# Mutating a minibinder against a DUF4259 protein

A phenylalanine stands out on this target, the first of three consecutive hydrophobic residues in a site dominated by aspartate and glutamate. The target is a DUF4259 domain-containing protein from Sebaldella, and the binder is a helical minibinder of 91 residues. Every structure and outcome here is a computed prediction, and no binding has been measured.

Target sequence: MGAWGVRALDSDEGLDVFDEFTDYCIENDEIKMGDLLEHFKETGFLPEKPEEIDFLYDHTVMVLAELLEEYHKNGKVIINYENDDDEDIEEEITNISFDKENVSFLIEQISDILKPKDEMHETYELWEDSDSFQEWKEHNLVLLKTLKEIKDNL

Starting binder: SEVERRIRKLEERLERAREEYEELEEENEELIKENKRARYKFIHMKSLLNAMEIVIELAKKNPDRIEAYEEKFEKFSEKFEKLFEEAKAMQ

Modelled complex:
Amino acid sequence: MGAWGVRALDSDEGLDVFDEFTDYCIENDEIKMGDLLEHFKETGFLPEKPEEIDFLYDHTVMVLAELLEEYHKNGKVIINYENDDDEDIEEEITNISFDKENVSFLIEQISDILKPKDEMHETYELWEDSDSFQEWKEHNLVLLKTLKEIKDNL
Amino acid sequence: SEVERRIRKLEERLERAREEYEELEEENEELIKENKRARYKFIHMKSLLNAMEIVIELAKKNPDRIEAYEEKFEKFSEKFEKLFEEAKAMQ
């Protein structure tokens, strides 16, 4: 599968997305979800056109949802990187902002990913035949529920 | 004064050197952008190769569904080939 768990962050694709998120956090003083989404579109981690859905783009959506869940629960997201002196840095990100439109986008995308036989989101079909399907589905349903709670509180 | 003229000459040389630096800096910024575009294409191509590998593994587990998996593989392969051609064109 290229994954070692059911979270998007437990996959090669998820780690690539998280690396880009980390780079964005290093380069920006404020993390506005709208600007972050545009950054991912500009760098090819999200489609410019809605009909251009694929496996990588689904991972971007799922990773962002997982990070927002972590932020919601803990008030922070932890990033790790090497600085210019090759030292390992662990940093707490506490300045993420988002609005109802940002959360609605993630809710819509996760809901679409979870639809069986959605021709645009093949991720479901790839997981459906795996031994971990039920755990993966439950993880994403919990994630979707959390996103809806976040949206209702904005 | 002769000193004032010599200072103005040095100022002109500095200004021209600054212009040369700015031109080179702009070229370097463009090269950095091109490198980032290539990197992102390789990340995308890697994800498609991973998806194709997953399809093969699923086909091994469910050989009765081979035609469906061949169709999925072809869709990922077509997207990969498009990105591969684009990446080659950037060289």
């Amino acid at each position: 599968m290229g994954a070692w768990g059911v979270r998007a962050l437990d996959s090669d694709e998820g780690l690539d997305v998280f690396d880009e998120f980390t780079d964005y956090c290093i380069e920006n003083d404020e993390i506005k979800m709208g600007d972050l989404l545009e950054h991912f579109k500009e760098t090819g981690f999200l489609p410019e056109k809605p009909e251009e859905i694929d496996f990588l783009y689904d991972h971007t959506v799922m990773v962002l949802a997982e990070l927002l869940e972590e932020y919601h629960k803990n008030g922070k997201v932890i990033i790790n990187y090497e600085n210019d002196d090759d030292e390992d840095i662990e940093e707490e990100i506490t300045n993420i902002s988002f609005d109802k439109e940002n959360v609605s986008f993630l809710i819509e995308q996760i809901s679409d990913i979870l639809k069986p036989k959605d021709e645009m989101h093949e991720t479901y079909e790839l997981w459906e035949d795996s031994d971990s399907f039920q755990e993966w589905k439950e993880h994403n349903l919990v994630l979707l529920k959390t996103l809806k709670e976040i949206k209702d509180n904005l | 004064s002769e000193v004032e003229r010599r200072i103005r000459k040095l100022e002109e040389r500095l200004e021209r050197a600054r212009e040369e630096y700015e031109e080179l800096e702009e070229e370097n910024e463009e090269l950095i952008k091109e490198n980032k575009r290539a990197r992102y294409k390789f990340i995308h191509m890697k994800s498609l190769l991973n998806a194709m590998e997953i399809v093969i593994e699923l086909a091994k587990k469910n050989p009765d569904r081979i035609e469906a998996y061949e169709e999925k593989f072809e869709k990922f392969s077509e997207k990969f080939e498009k990105l591969f051609e684009e990446a080659k064109a950037m060289q």

That phenylalanine is target F55, which meets A51 on the binder's second helix. The third helix also reaches the target. Each round mutates the incumbent, the best design so far, and mutated positions always belong to the binder.

## Round 1: Y to G at position 40, L to R at position 58

Following these mutations, the binder is predicted to bind far more tightly and becomes the incumbent. Both lie in helix 2. Y40 hydrogen-bonds to target E20 and rests against T43 and F45, whereas glycine only grazes the latter pair. L58 lies against target L126 and D129; arginine hydrogen-bonds to the L126 backbone and contacts D129 and S130. Less bulk at 40 or positive charge near D129 may help, but their effects cannot be separated.

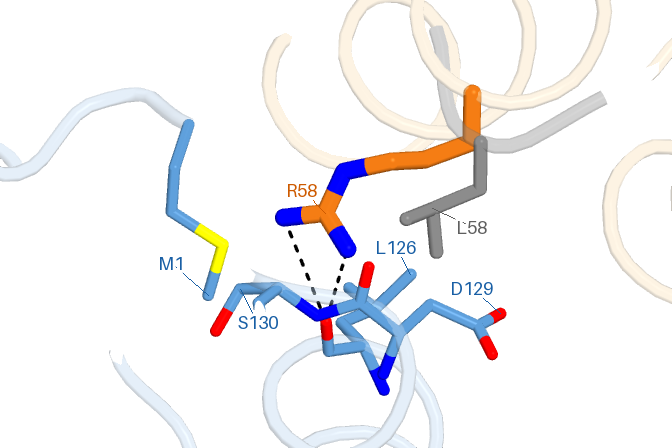
L to R at position 58, with the old side chain gray, the new one orange, and target M1, L126, D129 and S130 blue. Only one of the repeated predictions is pictured each time, with dashes for its possible hydrogen bonds; the text goes by what most predictions agree on, which may be fewer bonds.

## Round 2: K to D at position 46, S to H at position 47

This pair is predicted to bind far more weakly than the incumbent and is dropped. In helix 2, K46 forms a salt bridge with target D16, while aspartate finds no lasting partner. Histidine at 47 gives up serine's contact with target L56, keeps E13, and gains D12 and a hydrogen bond to D16. Placing an acid among acids is a plausible cause, though histidine may contribute.

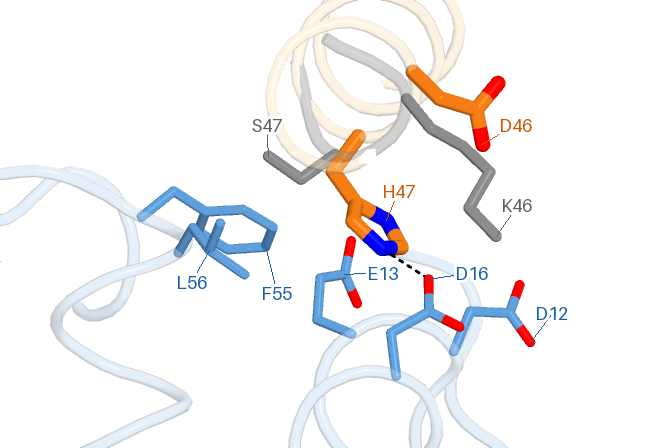
K to D at position 46 and S to H at position 47, with target D12, E13, D16, F55 and L56.

## Round 3: Y to F at position 69

The mutation appears inconsequential for predicted binding, so the incumbent stays. Y69, in helix 3, hydrogen-bonds to target D129, which phenylalanine merely touches. Binder K72 switches its salt bridge from target E125 to D129, perhaps compensating for the missing hydroxyl.

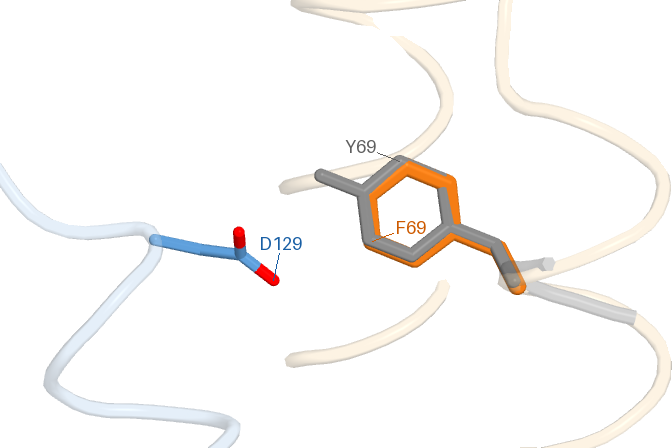
Y to F at position 69, with target D129.

## Round 4: K to E at position 9, A to L at position 51, R to K at position 58

With these mutations, the binder is expected to bind more tightly, and all three carry forward. Position 9, in helix 1, has no stable target contact either way. Leucine at 51 offers target F55 more hydrophobic surface than alanine does. Lysine at 58 trades the hydrogen bond to the target's L126 backbone for a salt bridge with D129, which binder R65 releases. Either interface mutation could explain the gain.

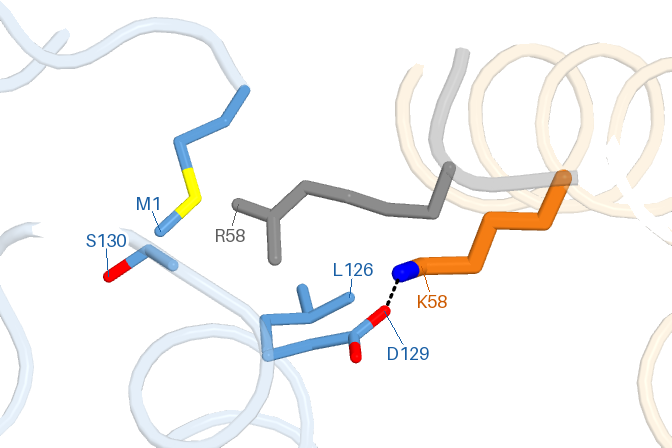
R to K at position 58, with target M1, L126, D129 and S130.

## Round 5: R to K at position 37

This variant is computed to bind about as strongly as the incumbent, which is retained. Both side chains only brush target E42 and T43 from helix 2, so exchanging one positive residue for another probably disturbs little.

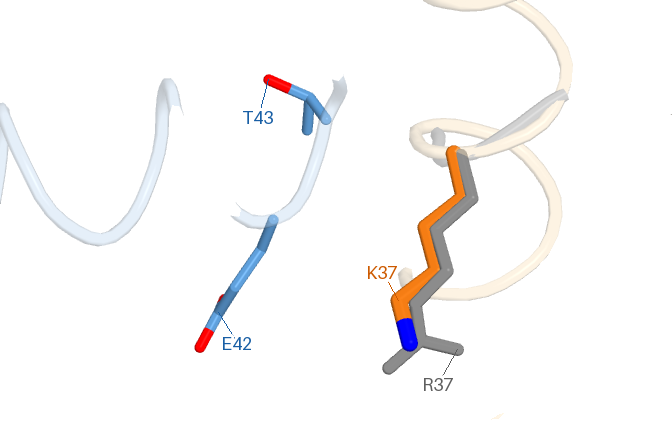
R to K at position 37, with target E42 and T43.

## Round 6: K to L at position 41

The mutation appears beneficial to predicted binding and enters the incumbent. This helix 2 position hardly reaches target T43, before or after. Elsewhere, binder R37 settles against T43 and binder K79 gains a hydrogen bond to target Y57. The effect may be indirect, since leucine's own contacts do not explain it.

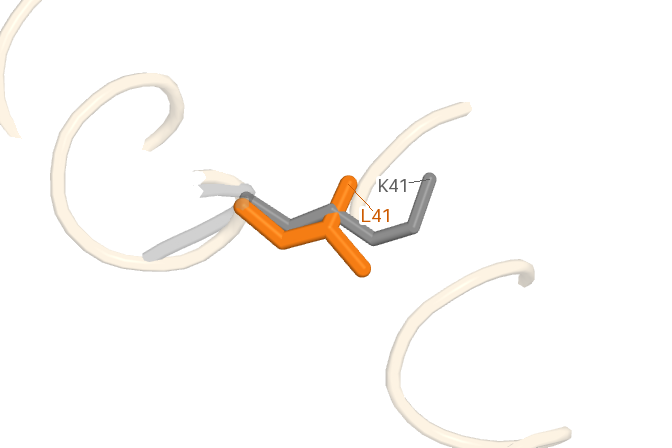
K to L at position 41, with no target residue close enough to draw.

## Round 7: R to M at position 37, S to G at position 47, K to H at position 79

After these mutations, the binder is predicted to bind far less tightly, and they are discarded. In the incumbent, R37 touches target T43 and S47 hydrogen-bonds to target E13. K79, in helix 3, forms salt bridges with target E52 and D54 alongside its bond to Y57. The variant cannot be placed reliably, so its contacts are unknown. Lost positive charge and a helix-loosening glycine are both possible causes.

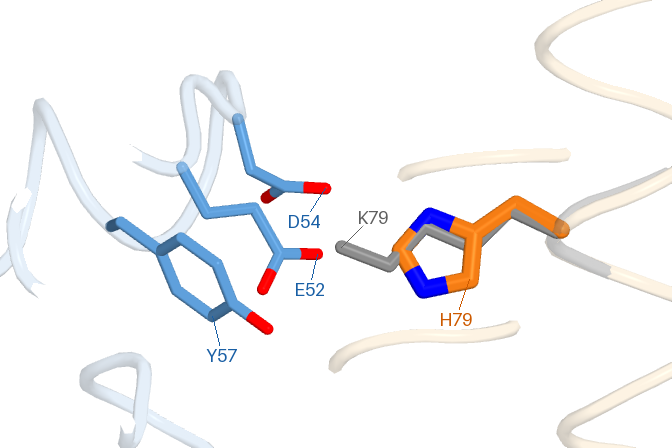
K to H at position 79, with the variant laid onto the earlier design's pose beside target E52, D54 and Y57.

## Round 8: I to V at position 43, K to H at position 79

This combination is modelled as binding more weakly than the incumbent and is set aside. Valine, though smaller, keeps isoleucine's contacts from helix 2 to target D16, F45 and L56. Histidine loses lysine's salt bridges and hydrogen bond, scarcely reaching target D54. A shorter, mostly neutral side chain probably suits this acidic loop poorly, but valine may share the cost.

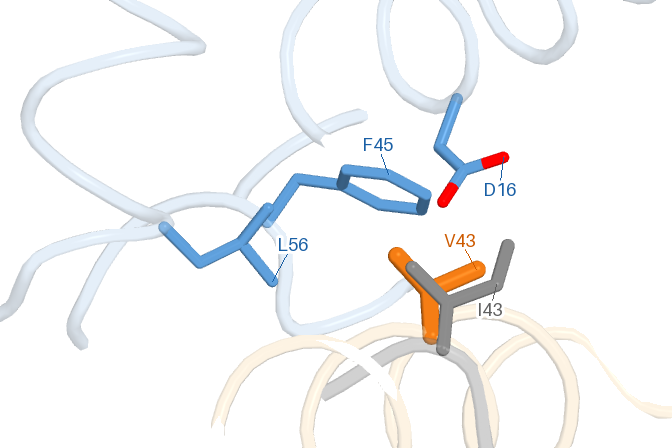
I to V at position 43, with target D16, F45 and L56.

## Round 9: I to M at position 43, H to M at position 44, I to Y at position 54

Together these helix 2 mutations appear detrimental to predicted binding, and none is kept. Methionine at 43 loses target L56. H44 hydrogen-bonds to target D54 and the G44 backbone while lying against L56 and Y57; methionine keeps only packing against D54 and Y57. Tyrosine at 54 touches target M1 and L126, as isoleucine does. The lost hydrogen bonds are a candidate cause, though nothing is isolated here.

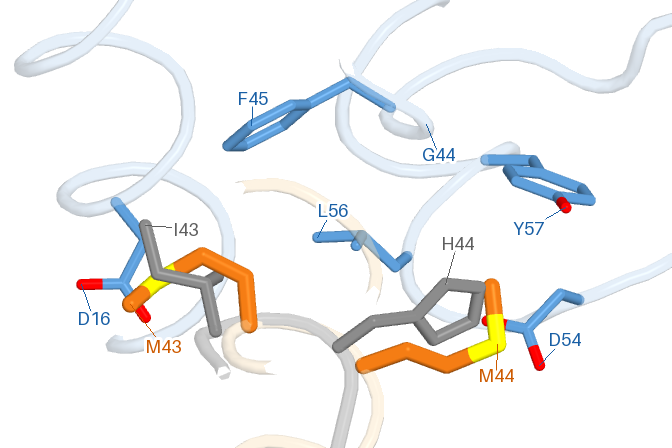
I to M at position 43 and H to M at position 44, with target D16, G44, F45, D54, L56 and Y57.

## Round 10: K to F at position 72

Following this mutation, the binder is expected to bind less tightly, so lysine stays. From helix 3, K72 forms salt bridges with target E122 and E125. Phenylalanine touches both but cannot pair with their charges, and binder K58 also loses its bridge to target D129. This patch seems to prefer a cation to an aromatic ring.

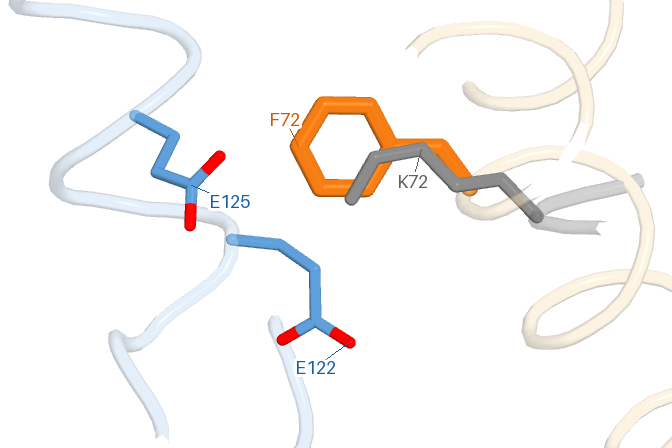
K to F at position 72, with target E122 and E125.

## Round 11: L to H at position 48, K to R at position 58

This variant is predicted to bind far more weakly than the incumbent and is not kept. Position 48, in helix 2, only grazes target D54 with either residue. Arginine keeps the salt bridge to target D129 and adds a hydrogen bond to the L126 backbone, but binder K79 loses its bridges to target E52 and D54. Arginine was part of the gain in round 1, which casts some suspicion on histidine without settling the matter.

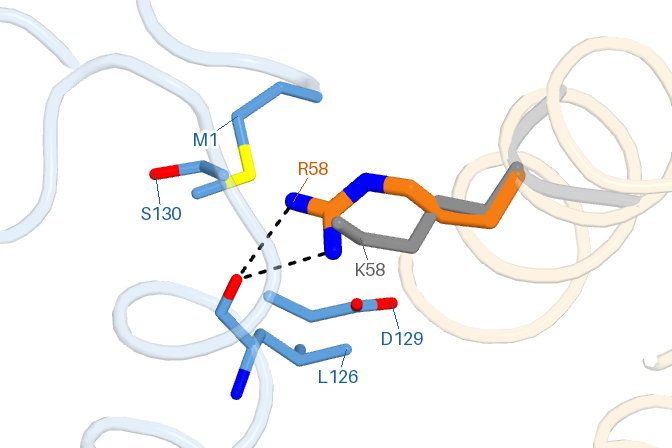
K to R at position 58, with the old binder laid onto the new pose beside target M1, L126, D129 and S130.

## Round 12: L to N at position 48, L to I at position 51, K to V at position 75

These mutations appear strongly detrimental to predicted binding, and the incumbent stands. Asparagine at 48 loses a faint contact with target D54, and valine at 75, in helix 3, loses one with target E122. Isoleucine still meets target F55. Binder K72 also lets go of target E122, and K79 of E52 and Y57. All three new residues favor helices less than those they replace, which may unsettle the binding face.

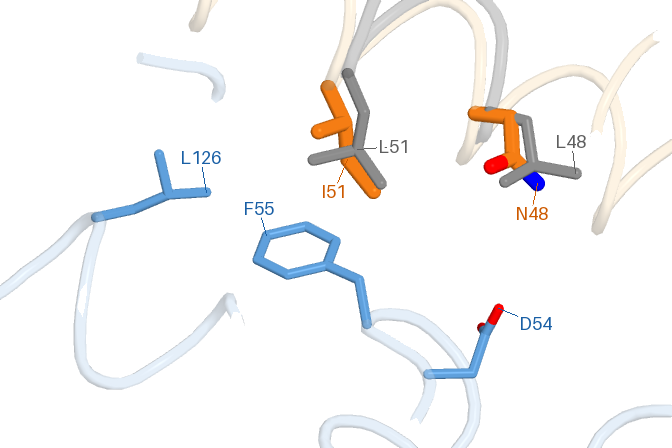
L to N at position 48 and L to I at position 51, with target D54, F55 and L126.

## Round 13: L to K at position 48

With this mutation, the binder is computed to bind less tightly, so leucine remains. Lysine gains a salt bridge with target D54, but binder H44 stops packing against that residue and binder R39 loses its bridge to target D23. Every polar replacement at 48 accompanies a loss, suggesting that leucine supports the binder's own packing. A new salt bridge need not be a net gain.

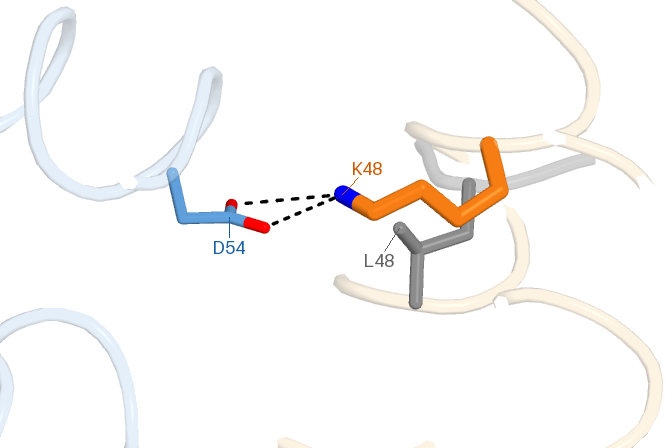
L to K at position 48, with target D54.

## Round 14: H to M at position 44

This variant is predicted to bind far more weakly than the incumbent and is discarded. Methionine still lies against target D54, L56 and Y57, but cannot reproduce histidine's hydrogen bonds to D54 and the G44 backbone. The isolated mutation suggests that filling this space is not enough. The contacts do not explain why the loss in round 9, which includes this mutation, is milder.

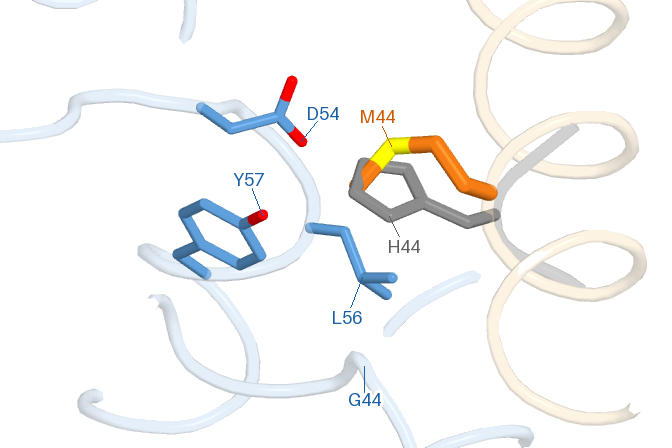
H to M at position 44, with target G44, D54, L56 and Y57.

## Round 15: G to M at position 40, K to N at position 46

The pair appears strongly detrimental to predicted binding and is dropped. Methionine presses against target T43, G44 and F45, and binder H44 loses its hydrogen bond to target D54. Asparagine gives up the salt bridge to target D16 and just brushes D12. Crowding at 40 would fit round 1, and lost charge at 46 would fit round 2, so either may be responsible.

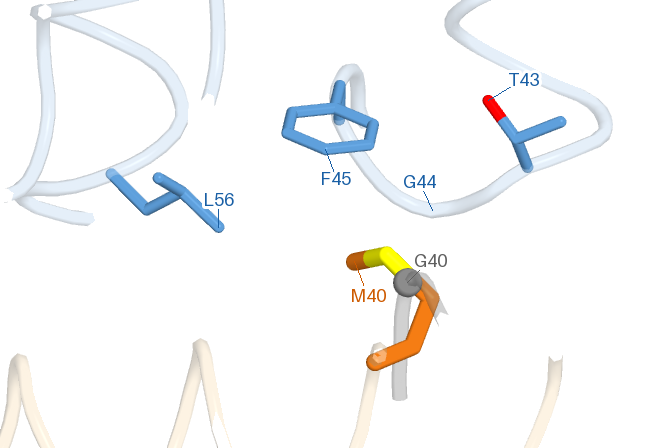
G to M at position 40, with target T43, G44, F45 and L56.

## The final design

The best design comes from round 6. It carries E9, G40, L41, L51 and K58, has a confidently modelled interface, and is predicted to bind far more tightly than the start.

Final binder: SEVERRIRELEERLERAREEYEELEEENEELIKENKRARGLFIHMKSLLNLMEIVIEKAKKNPDRIEAYEEKFEKFSEKFEKLFEEAKAMQ

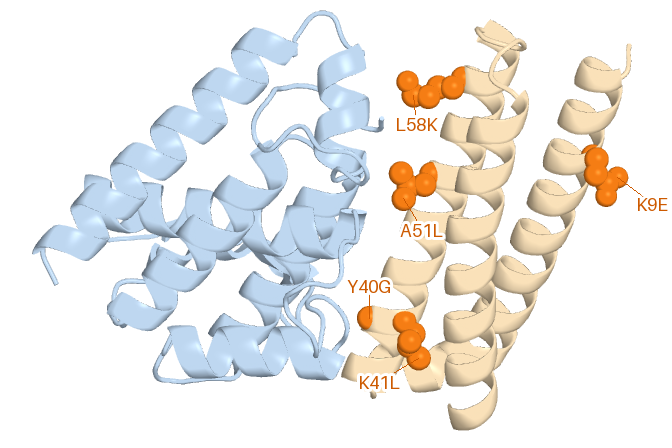
The final complex, with the target pale blue, the binder pale orange, and side chains that differ from the start as orange spheres.

## What this target wants

The predictions favor a hydrophobic stripe on helix 2, bordered by positive charge. Binder I43 meets target F45 and L56, L51 meets F55, and I54 meets M1 and L126. Around them, binder K46 pairs with target D16, K58 with D129, K72 with E122 and E125, and K79 with E52 and D54. Binder K36 and R39 add bridges to target E27, E20 and D23, though neither position is varied.

Single mutations give the clearest evidence, favoring hydrogen-bonding histidine at 44, lysine at 72, and leucine at 41 and 48, even though those leucines hardly touch the target. Combined mutations more tentatively favor glycine at 40, leucine at 51 and lysine at 46, 58 and 79. The predictions argue against bulk at 40, polar residues at 48, and stripping positive charge from side chains that pair with the target's acids.